# Redesigning a minibinder for an Enterococcus DeoR family regulator

The target is a DeoR family transcriptional regulator from Enterococcus.

Target sequence: MIENYIEKEIMRQVKLTEYLYECKKLVISDVAKRLDVSFNTIKRDFDRLVFQLEDYIVSYEITKTHMTVWFDTIYTRYDLIKQIYSYSKFLNVCLLYLTDETNYLTIVENEFVSVTKAFQLKKMLNNIL

Starting binder: SDEERQKLLRKIIREYNQSAKRLKEVKAMLEYYKENGDDDDSEEKIERAEKAIDILKVLLEIYALQMMLVSP

The two are predicted to dock like this:
């Protein structure tokens, strides 16, 4: 699953962004339980999210119990998620390998023939992060 | 530049399509091994095919996200 490769913080921020896009207003404790992290972790995720999505947000509010974000209506869910994923070092390094003219395509083709080479690809991706 | 972006996007799409085709092939190979195998060699081939399927699925997800990131 790709969730084992992409940063946990990025994956969590994607989920939090989707919840806020659909619901606008969230109960912080419910989100923390659903995402299996501490209350303080969700608050830090919110701070990071509003920083990363600054240009997409009209206003936001956070209280002791709730968080609310008003996104600019010209942006879709796709636009917001794309912005969050743009902060993933893993994805950016993967893209670099494709553009660096390394033989990534050839390696992948050969890896389909050999399980050992498939493990080498996984190891390389992990070491990059 | 927009031209460099489109060239990169076409490359990612080609990679996605090649991996998707390979995934179908490996799934067919796995089905064949399960139907025609009842020894240790067959069990090893099944395990290798299953691992390859997992990796190909991850590659397809990576390429899909890269298409998103490169698209305007």

Every structure and binding outcome here is a computed prediction, not a measurement.

Round 1. When it comes to Lys51→Leu, in the binder's second helix, predicted binding gets much worse. Lys51 has no steady contact with the target, yet the variant cannot be placed on it with confidence. The contacts do not explain the loss, and the starting design remains the parent sequence.

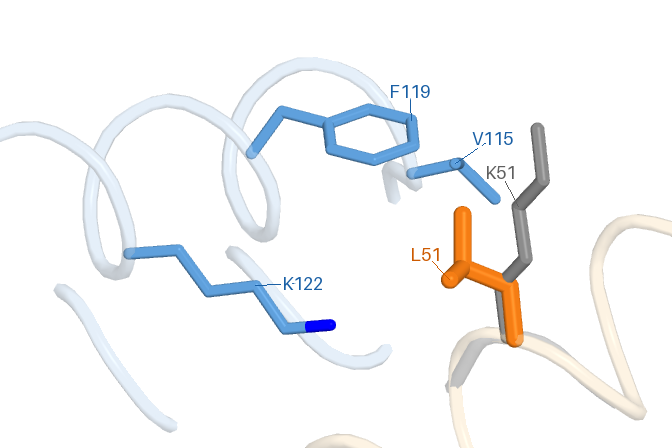
Lys51→Leu is overlaid on the earlier pose, with the old side chain in gray, the new one in orange, and target Val115, Phe119 and Lys122 in blue. In every panel, a dashed line is a polar contact in that particular model; the discussion ignores those that don't recur across predictions.

Round 2. Binding is modelled for the variant combining Lys11→Leu in the first helix with Leu59→Gln and Leu65→Ile in the second, and the result is a loss relative to the parent sequence. Position 11 trades a hydrogen bond to the backbone of target Leu98 for nonpolar contact with that residue, while position 59 still has no steady partner. Ile65 keeps target Tyr85 and Leu91, but the binder shifts: its Ile12 meets target Leu98 and its Leu69 leaves target Leu91. The missing hydrogen bond or the shift could account for the loss.

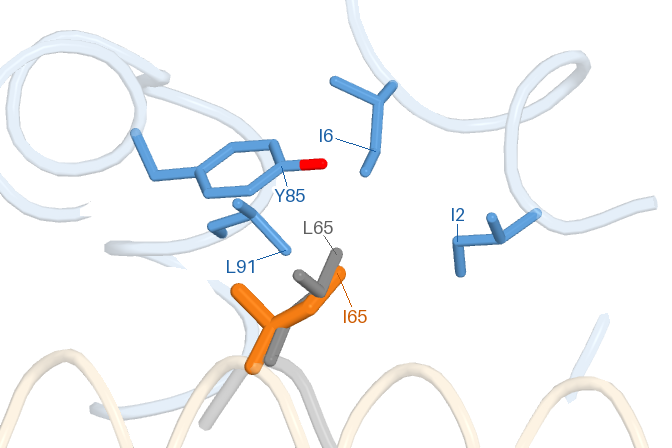
Leu65→Ile is shown with target Ile2, Ile6, Tyr85 and Leu91.

Round 3. I'd call Lys27→Gln in the first helix, with Val58→Gln and Gln66→Leu in the second, a predicted winner for binding the target. Position 27 makes no steady contact either way, and position 58 keeps target Met1 but gives up Tyr5. Leu66 retains the glutamine's contacts with target Cys94 and Leu95 and adds Leu91. Elsewhere, binder Leu69 gains target Leu95, binder Leu8 moves from target Leu95 to Leu98, and binder Ile62 and Tyr63 lose target Cys94 and Leu98, respectively. Leucine plausibly suits this greasy patch better than a polar amide does, though the gain belongs to the three substitutions together. All three enter the parent sequence.

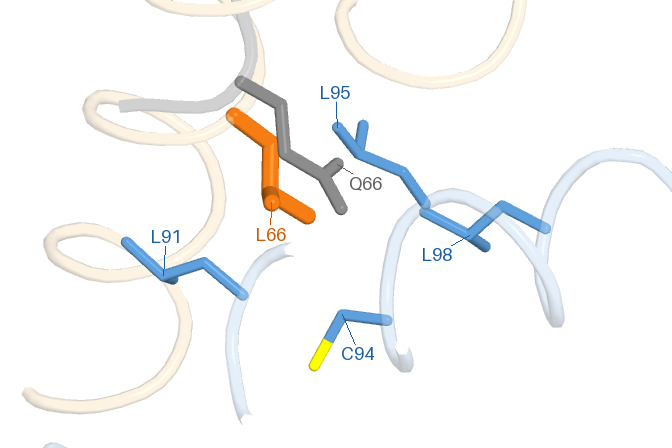
Gln66→Leu is shown with target Leu91, Cys94, Leu95 and Leu98.

Round 4. The Asp54→Asn variant's affinity for the target is estimated to be close to that of the parent sequence. Asp54, in the second helix, only grazes target Met1, and asparagine has no steady contact. The negative charge seems to matter little here, and Asp54 stays.

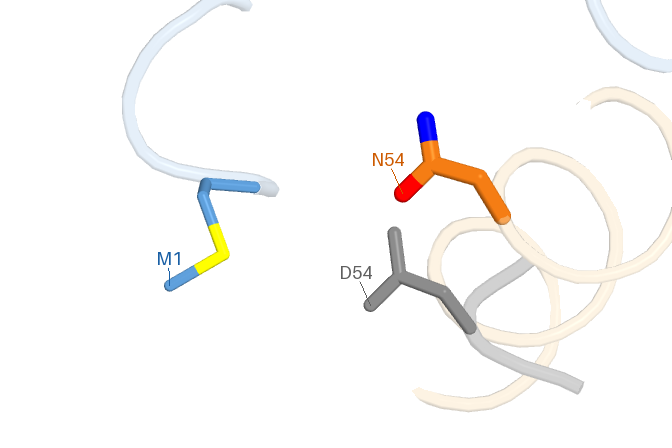
Asp54→Asn is shown with target Met1.

Round 5. Probably, Leu66→Phe leaves the binder holding the target far less tightly, going by the prediction. The ring keeps target Leu91, Cys94 and Leu95 and also reaches Leu98, but binder Met68 loses target Tyr85. A bulky, rigid ring may fit this patch less comfortably than leucine, even while touching more of it. Leu66 stays.

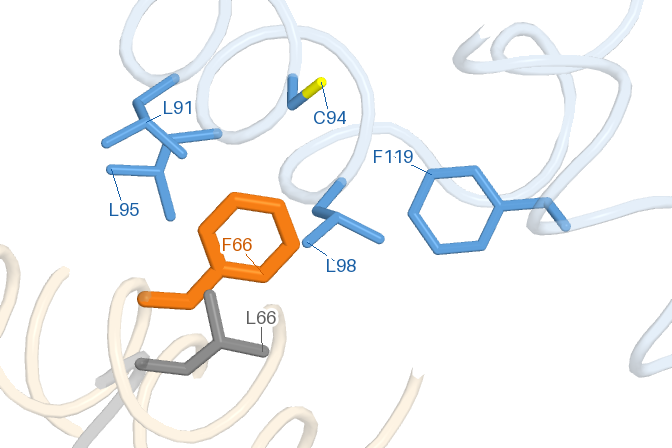
Leu66→Phe appears with target Leu91, Cys94, Leu95, Leu98 and Phe119.

Round 6. Now, when it comes to Pro72→Arg, predicted binding stays about where it was. Either residue, at the tip of the binder's tail, only brushes target Lys82, and binder Ile62 loses target Ile2 in the variant. Arginine appears to find no useful partner, so the parent sequence is unchanged.

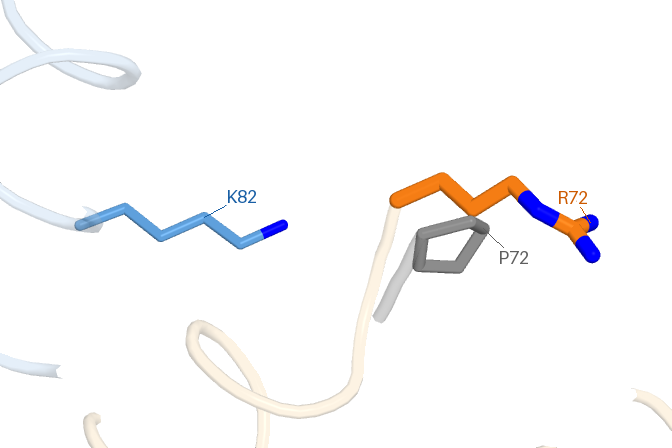
Pro72→Arg appears with target Lys82.

Round 7. Binding is examined for the Leu66→Glu variant, and the computed result is a large loss relative to the parent sequence. Glutamate still lies against target Leu91 and Leu95 but drops Cys94, and binder Leu69 loses target Leu95. The likely cost is burying a charge among nonpolar side chains, which cannot replace the water it sheds. Leucine is kept.

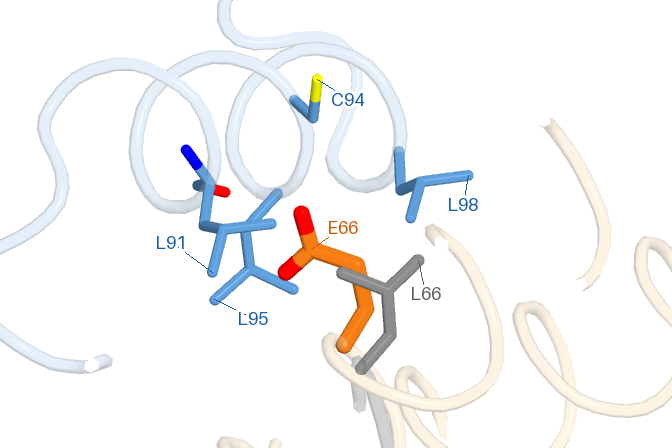
Leu66→Glu is drawn with target Leu91, Cys94, Leu95 and Leu98.

Round 8. I'd call the combination of Leu59→Gln, Leu65→Ile and Leu66→Phe a predicted loser for binding the target. Gln59 rests against target Ile128 and hydrogen bonds to its backbone, Ile65 keeps target Tyr85 and Leu91, and Phe66 exchanges target Leu91 for Leu98. Binder Tyr63 and Met68 also pick up target Leu129 and Ile81, respectively. The loss is milder than with Phe66 alone, so the other substitutions may partly offset the ring, but none is carried forward.

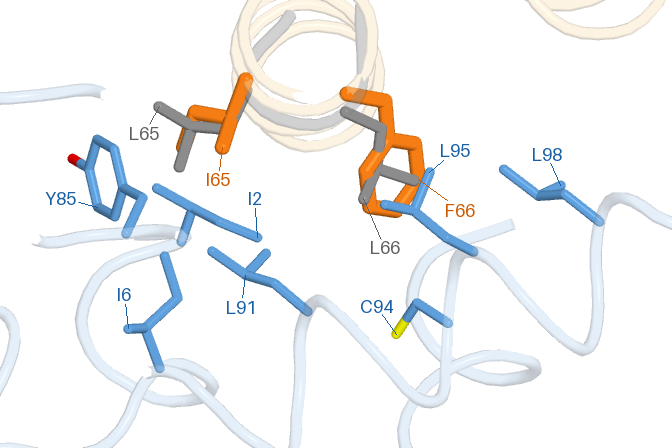
Leu66→Phe and Leu65→Ile are drawn with target residues including Tyr85, Leu91, Cys94, Leu95 and Leu98.

Round 9. The Ile12→Gly variant's affinity is estimated to be lower than that of the parent sequence. Ile12 makes glancing contact with target Leu95 and Leu98, and glycine only with Leu98. So small a change in contact may not be the whole story, since flexible glycine could also destabilize the first helix. Ile12 stays.

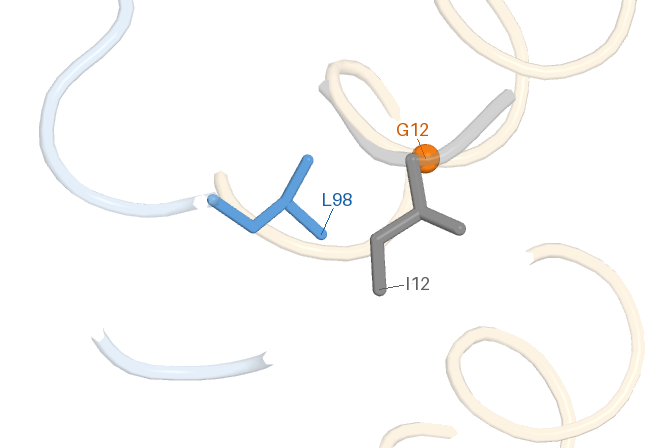
Ile12→Gly is shown with target Leu98, the old binder overlaid on the new pose.

Round 10. Together, Ile55→Trp, Met68→Ile and Pro72→Trp probably loosen the binder's hold, according to the prediction. Trp55, in the second helix, meets target Asn127 where isoleucine skimmed Ile128, and Trp72 makes fuller contact with target Lys82. Near the end of that helix, however, Ile68 keeps only target Lys82, whereas methionine also reaches Tyr78 and Tyr85. Losing those aromatic partners may outweigh whatever the tryptophans add, and the set is dropped.

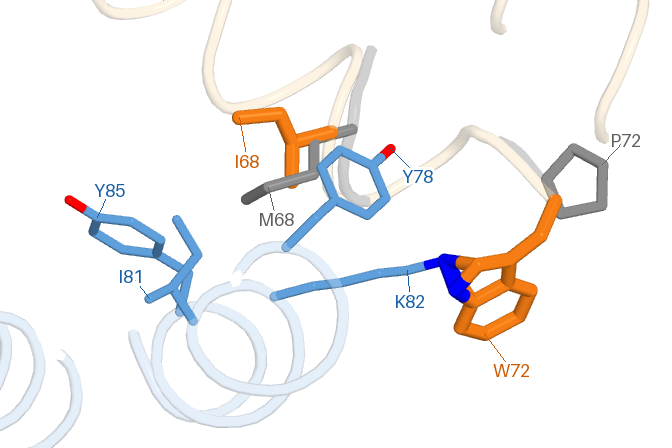
Met68→Ile and Pro72→Trp appear with target Tyr78, Ile81, Lys82 and Tyr85.

Round 11. When it comes to Leu56→Tyr, Leu66→Tyr and Val70→Ser, all in the second helix, predicted binding gets much worse. No reliable bound arrangement emerges, so the new contacts are unknown. In the parent sequence, which stands, Leu56 has no steady partner, while Leu66 and Val70 both lie against target Leu95. A bulky phenol and a small polar serine may be poor replacements on that nonpolar surface.

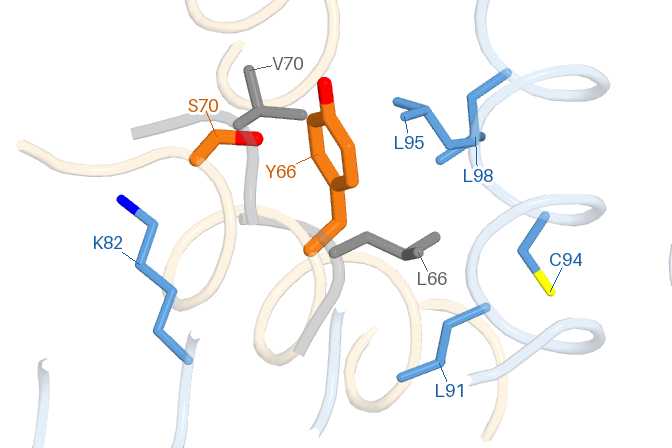
Leu66→Tyr and Val70→Ser appear with target Lys82, Leu91, Cys94, Leu95 and Leu98.

Round 12. Binding is modelled for Glu15→Ala, Leu69→Phe and Ser71→Asp together, and the result is a large loss. In the parent sequence, Glu15 of the first helix has no steady contact, Leu69 nestles among target Tyr85, Ser86, Leu91 and Leu95, and the tail's Ser71 hydrogen bonds through its backbone to target Lys82. Phenylalanine might crowd the leucine's site, but the variant's placement is too uncertain to tell. None of the three is kept.

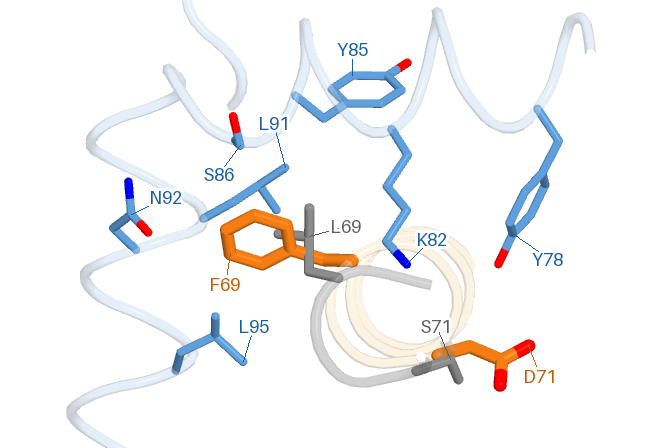
Leu69→Phe and Ser71→Asp are shown with target residues including Lys82, Tyr85, Ser86, Leu91 and Leu95.

Round 13. I'd call Ile62→Leu, Leu65→Val and Leu69→Glu, along the second helix, a heavy loser in predicted binding. Position 62 keeps target Ile2 and swaps Phe90 for Cys94, and Val65 retains target Tyr85 and Leu91. Glu69 holds only target Leu95, giving up Tyr85, Ser86 and Leu91. Binder Ile55 gains target Met124 and binder Glu61 hydrogen bonds to the backbone of target Ile2, without rescuing the variant. A charge in the largely nonpolar site of Leu69 is a plausible cause, though it is not tested alone. The parent sequence stands.

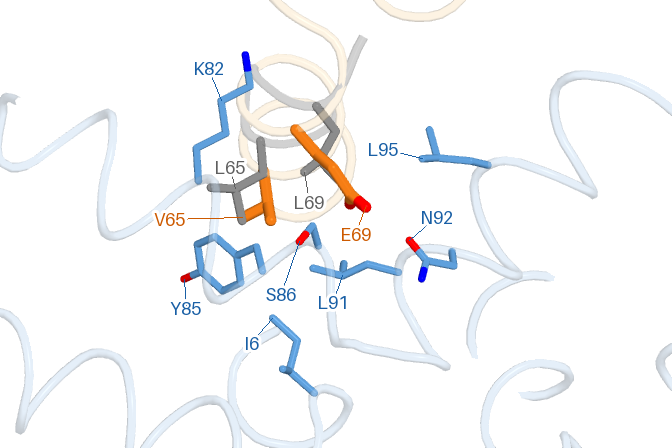
Leu69→Glu and Leu65→Val are shown with target residues including Ile6, Tyr85, Ser86, Leu91 and Leu95.

Round 14. With Leu56→Trp, Leu65→Trp and Met68→Phe, affinity is estimated to be far lower than that of the parent sequence. Position 56 still has no steady partner. Trp65 adds target Ile2, Glu3 and Ile6 to the leucine's contacts, and Phe68 adds target Ile81 to the methionine's. The binder shifts, bringing its Glu15 to target Leu98 and giving its Gln58 and Glu61 new interactions with target Ile2, while its Leu8, Gln58 and Ile62 lose target Leu98, Met1 and Phe90, respectively. The large rings may push it out of a better fit, and the set is discarded.

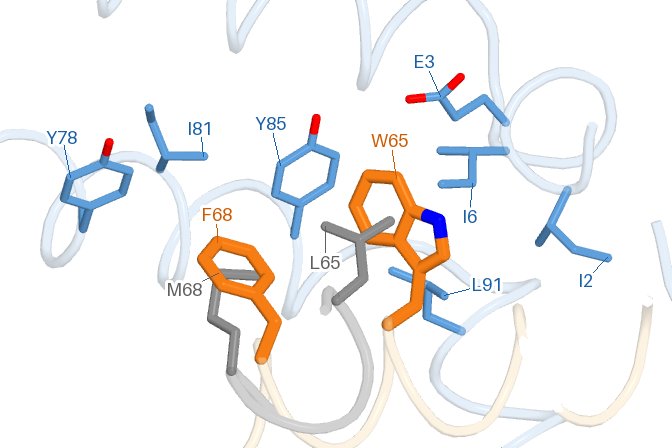
Leu65→Trp and Met68→Phe are drawn with target Ile2, Glu3, Ile6, Tyr78, Ile81, Tyr85 and Leu91.

Round 15. Probably, Leu59→Lys leaves the binder holding the target more tightly, as modelled. Leucine has no steady contact here, whereas lysine lies against target Ile128 and Leu129, and binder Tyr63 gains target Leu129 too. Lysine's long hydrocarbon stem may cover these nonpolar residues while its charged tip stays in water. Lys59 joins the parent sequence.

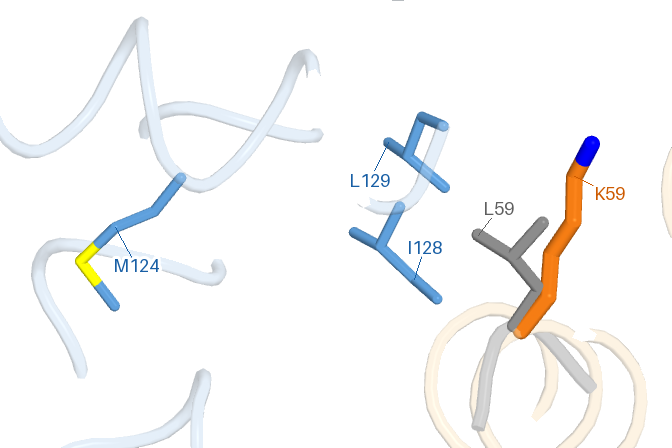
Leu59→Lys is drawn with target Met124, Ile128 and Leu129.

Round 16. Now, when it comes to Ile12→Met, Leu65→Val and Leu66→Tyr, predicted binding gets much worse. In the parent sequence, these positions together cover target Tyr85, Leu91, Cys94, Leu95 and Leu98. The variant has no trustworthy placement to compare with that. The result fits the other losses with a ring at position 66, although the other two substitutions may contribute, and none is adopted.

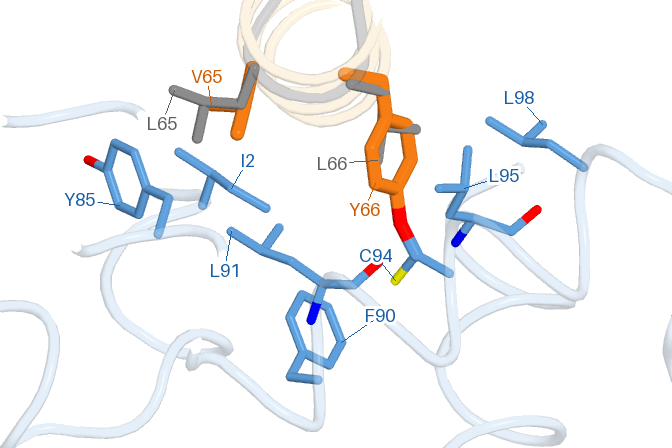
Leu66→Tyr and Leu65→Val appear with target residues including Tyr85, Phe90, Leu91, Cys94, Leu95 and Leu98.

The best design carries Lys27→Gln, Val58→Gln and Gln66→Leu from round 3, plus Leu59→Lys from round 15. It is predicted to bind far better than the starting design, and its interface is modelled with confidence.

Final binder: SDEERQKLLRKIIREYNQSAKRLKEVQAMLEYYKENGDDDDSEEKIERAEKAIDILKQKLEIYALLMMLVSP

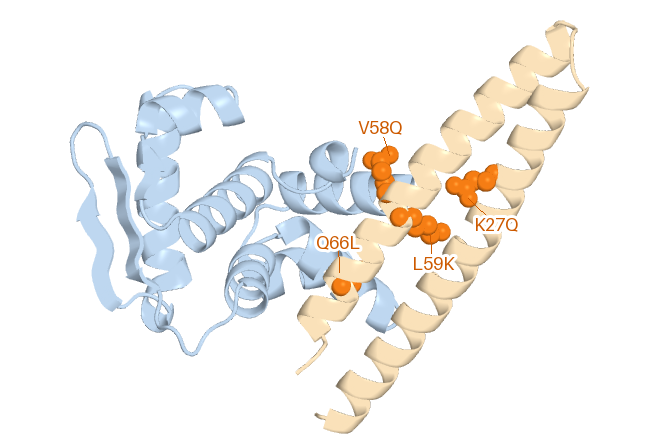
The final complex has the target in pale blue and the binder in pale orange, with side chains that differ from the start as orange spheres.

Against this target, the predictions favor a helix whose central binding face is nonpolar and moderate in size. Binder Leu65, Leu66, Leu69 and Val70 together cover target Tyr85, Leu91, Cys94 and Leu95, while the long, flexible Met68 spans target Tyr78, Lys82 and Tyr85. The case for leucine is firmest at position 66, where phenylalanine and glutamate each cause a large predicted loss alone. The preferences at 65, 68, 69 and 70 rest on combined substitutions and are less certain.

Around that core, the predictions favor lysine at binder position 59, which joins Ile62 and Tyr63 in covering target Ile128 and Leu129. Binder Gln58, Glu61 and Ile62 meet the start of the target chain, and the backbone of binder Ser71 hydrogen bonds to target Lys82. On the first helix, nonpolar Leu8 and Ile12 rest on target Leu98, while Lys11 hydrogen bonds to that residue's backbone and forms a salt bridge with target Asp100.

The predictions argue against aromatic rings at binder positions 65, 66 and 69, negative charge at 66 and 69, and glycine at 12. They also disfavor leucine at 51, for reasons the contacts do not reveal. Larger side chains often touch more of this target while predicted binding falls, so fit appears to matter more than reach.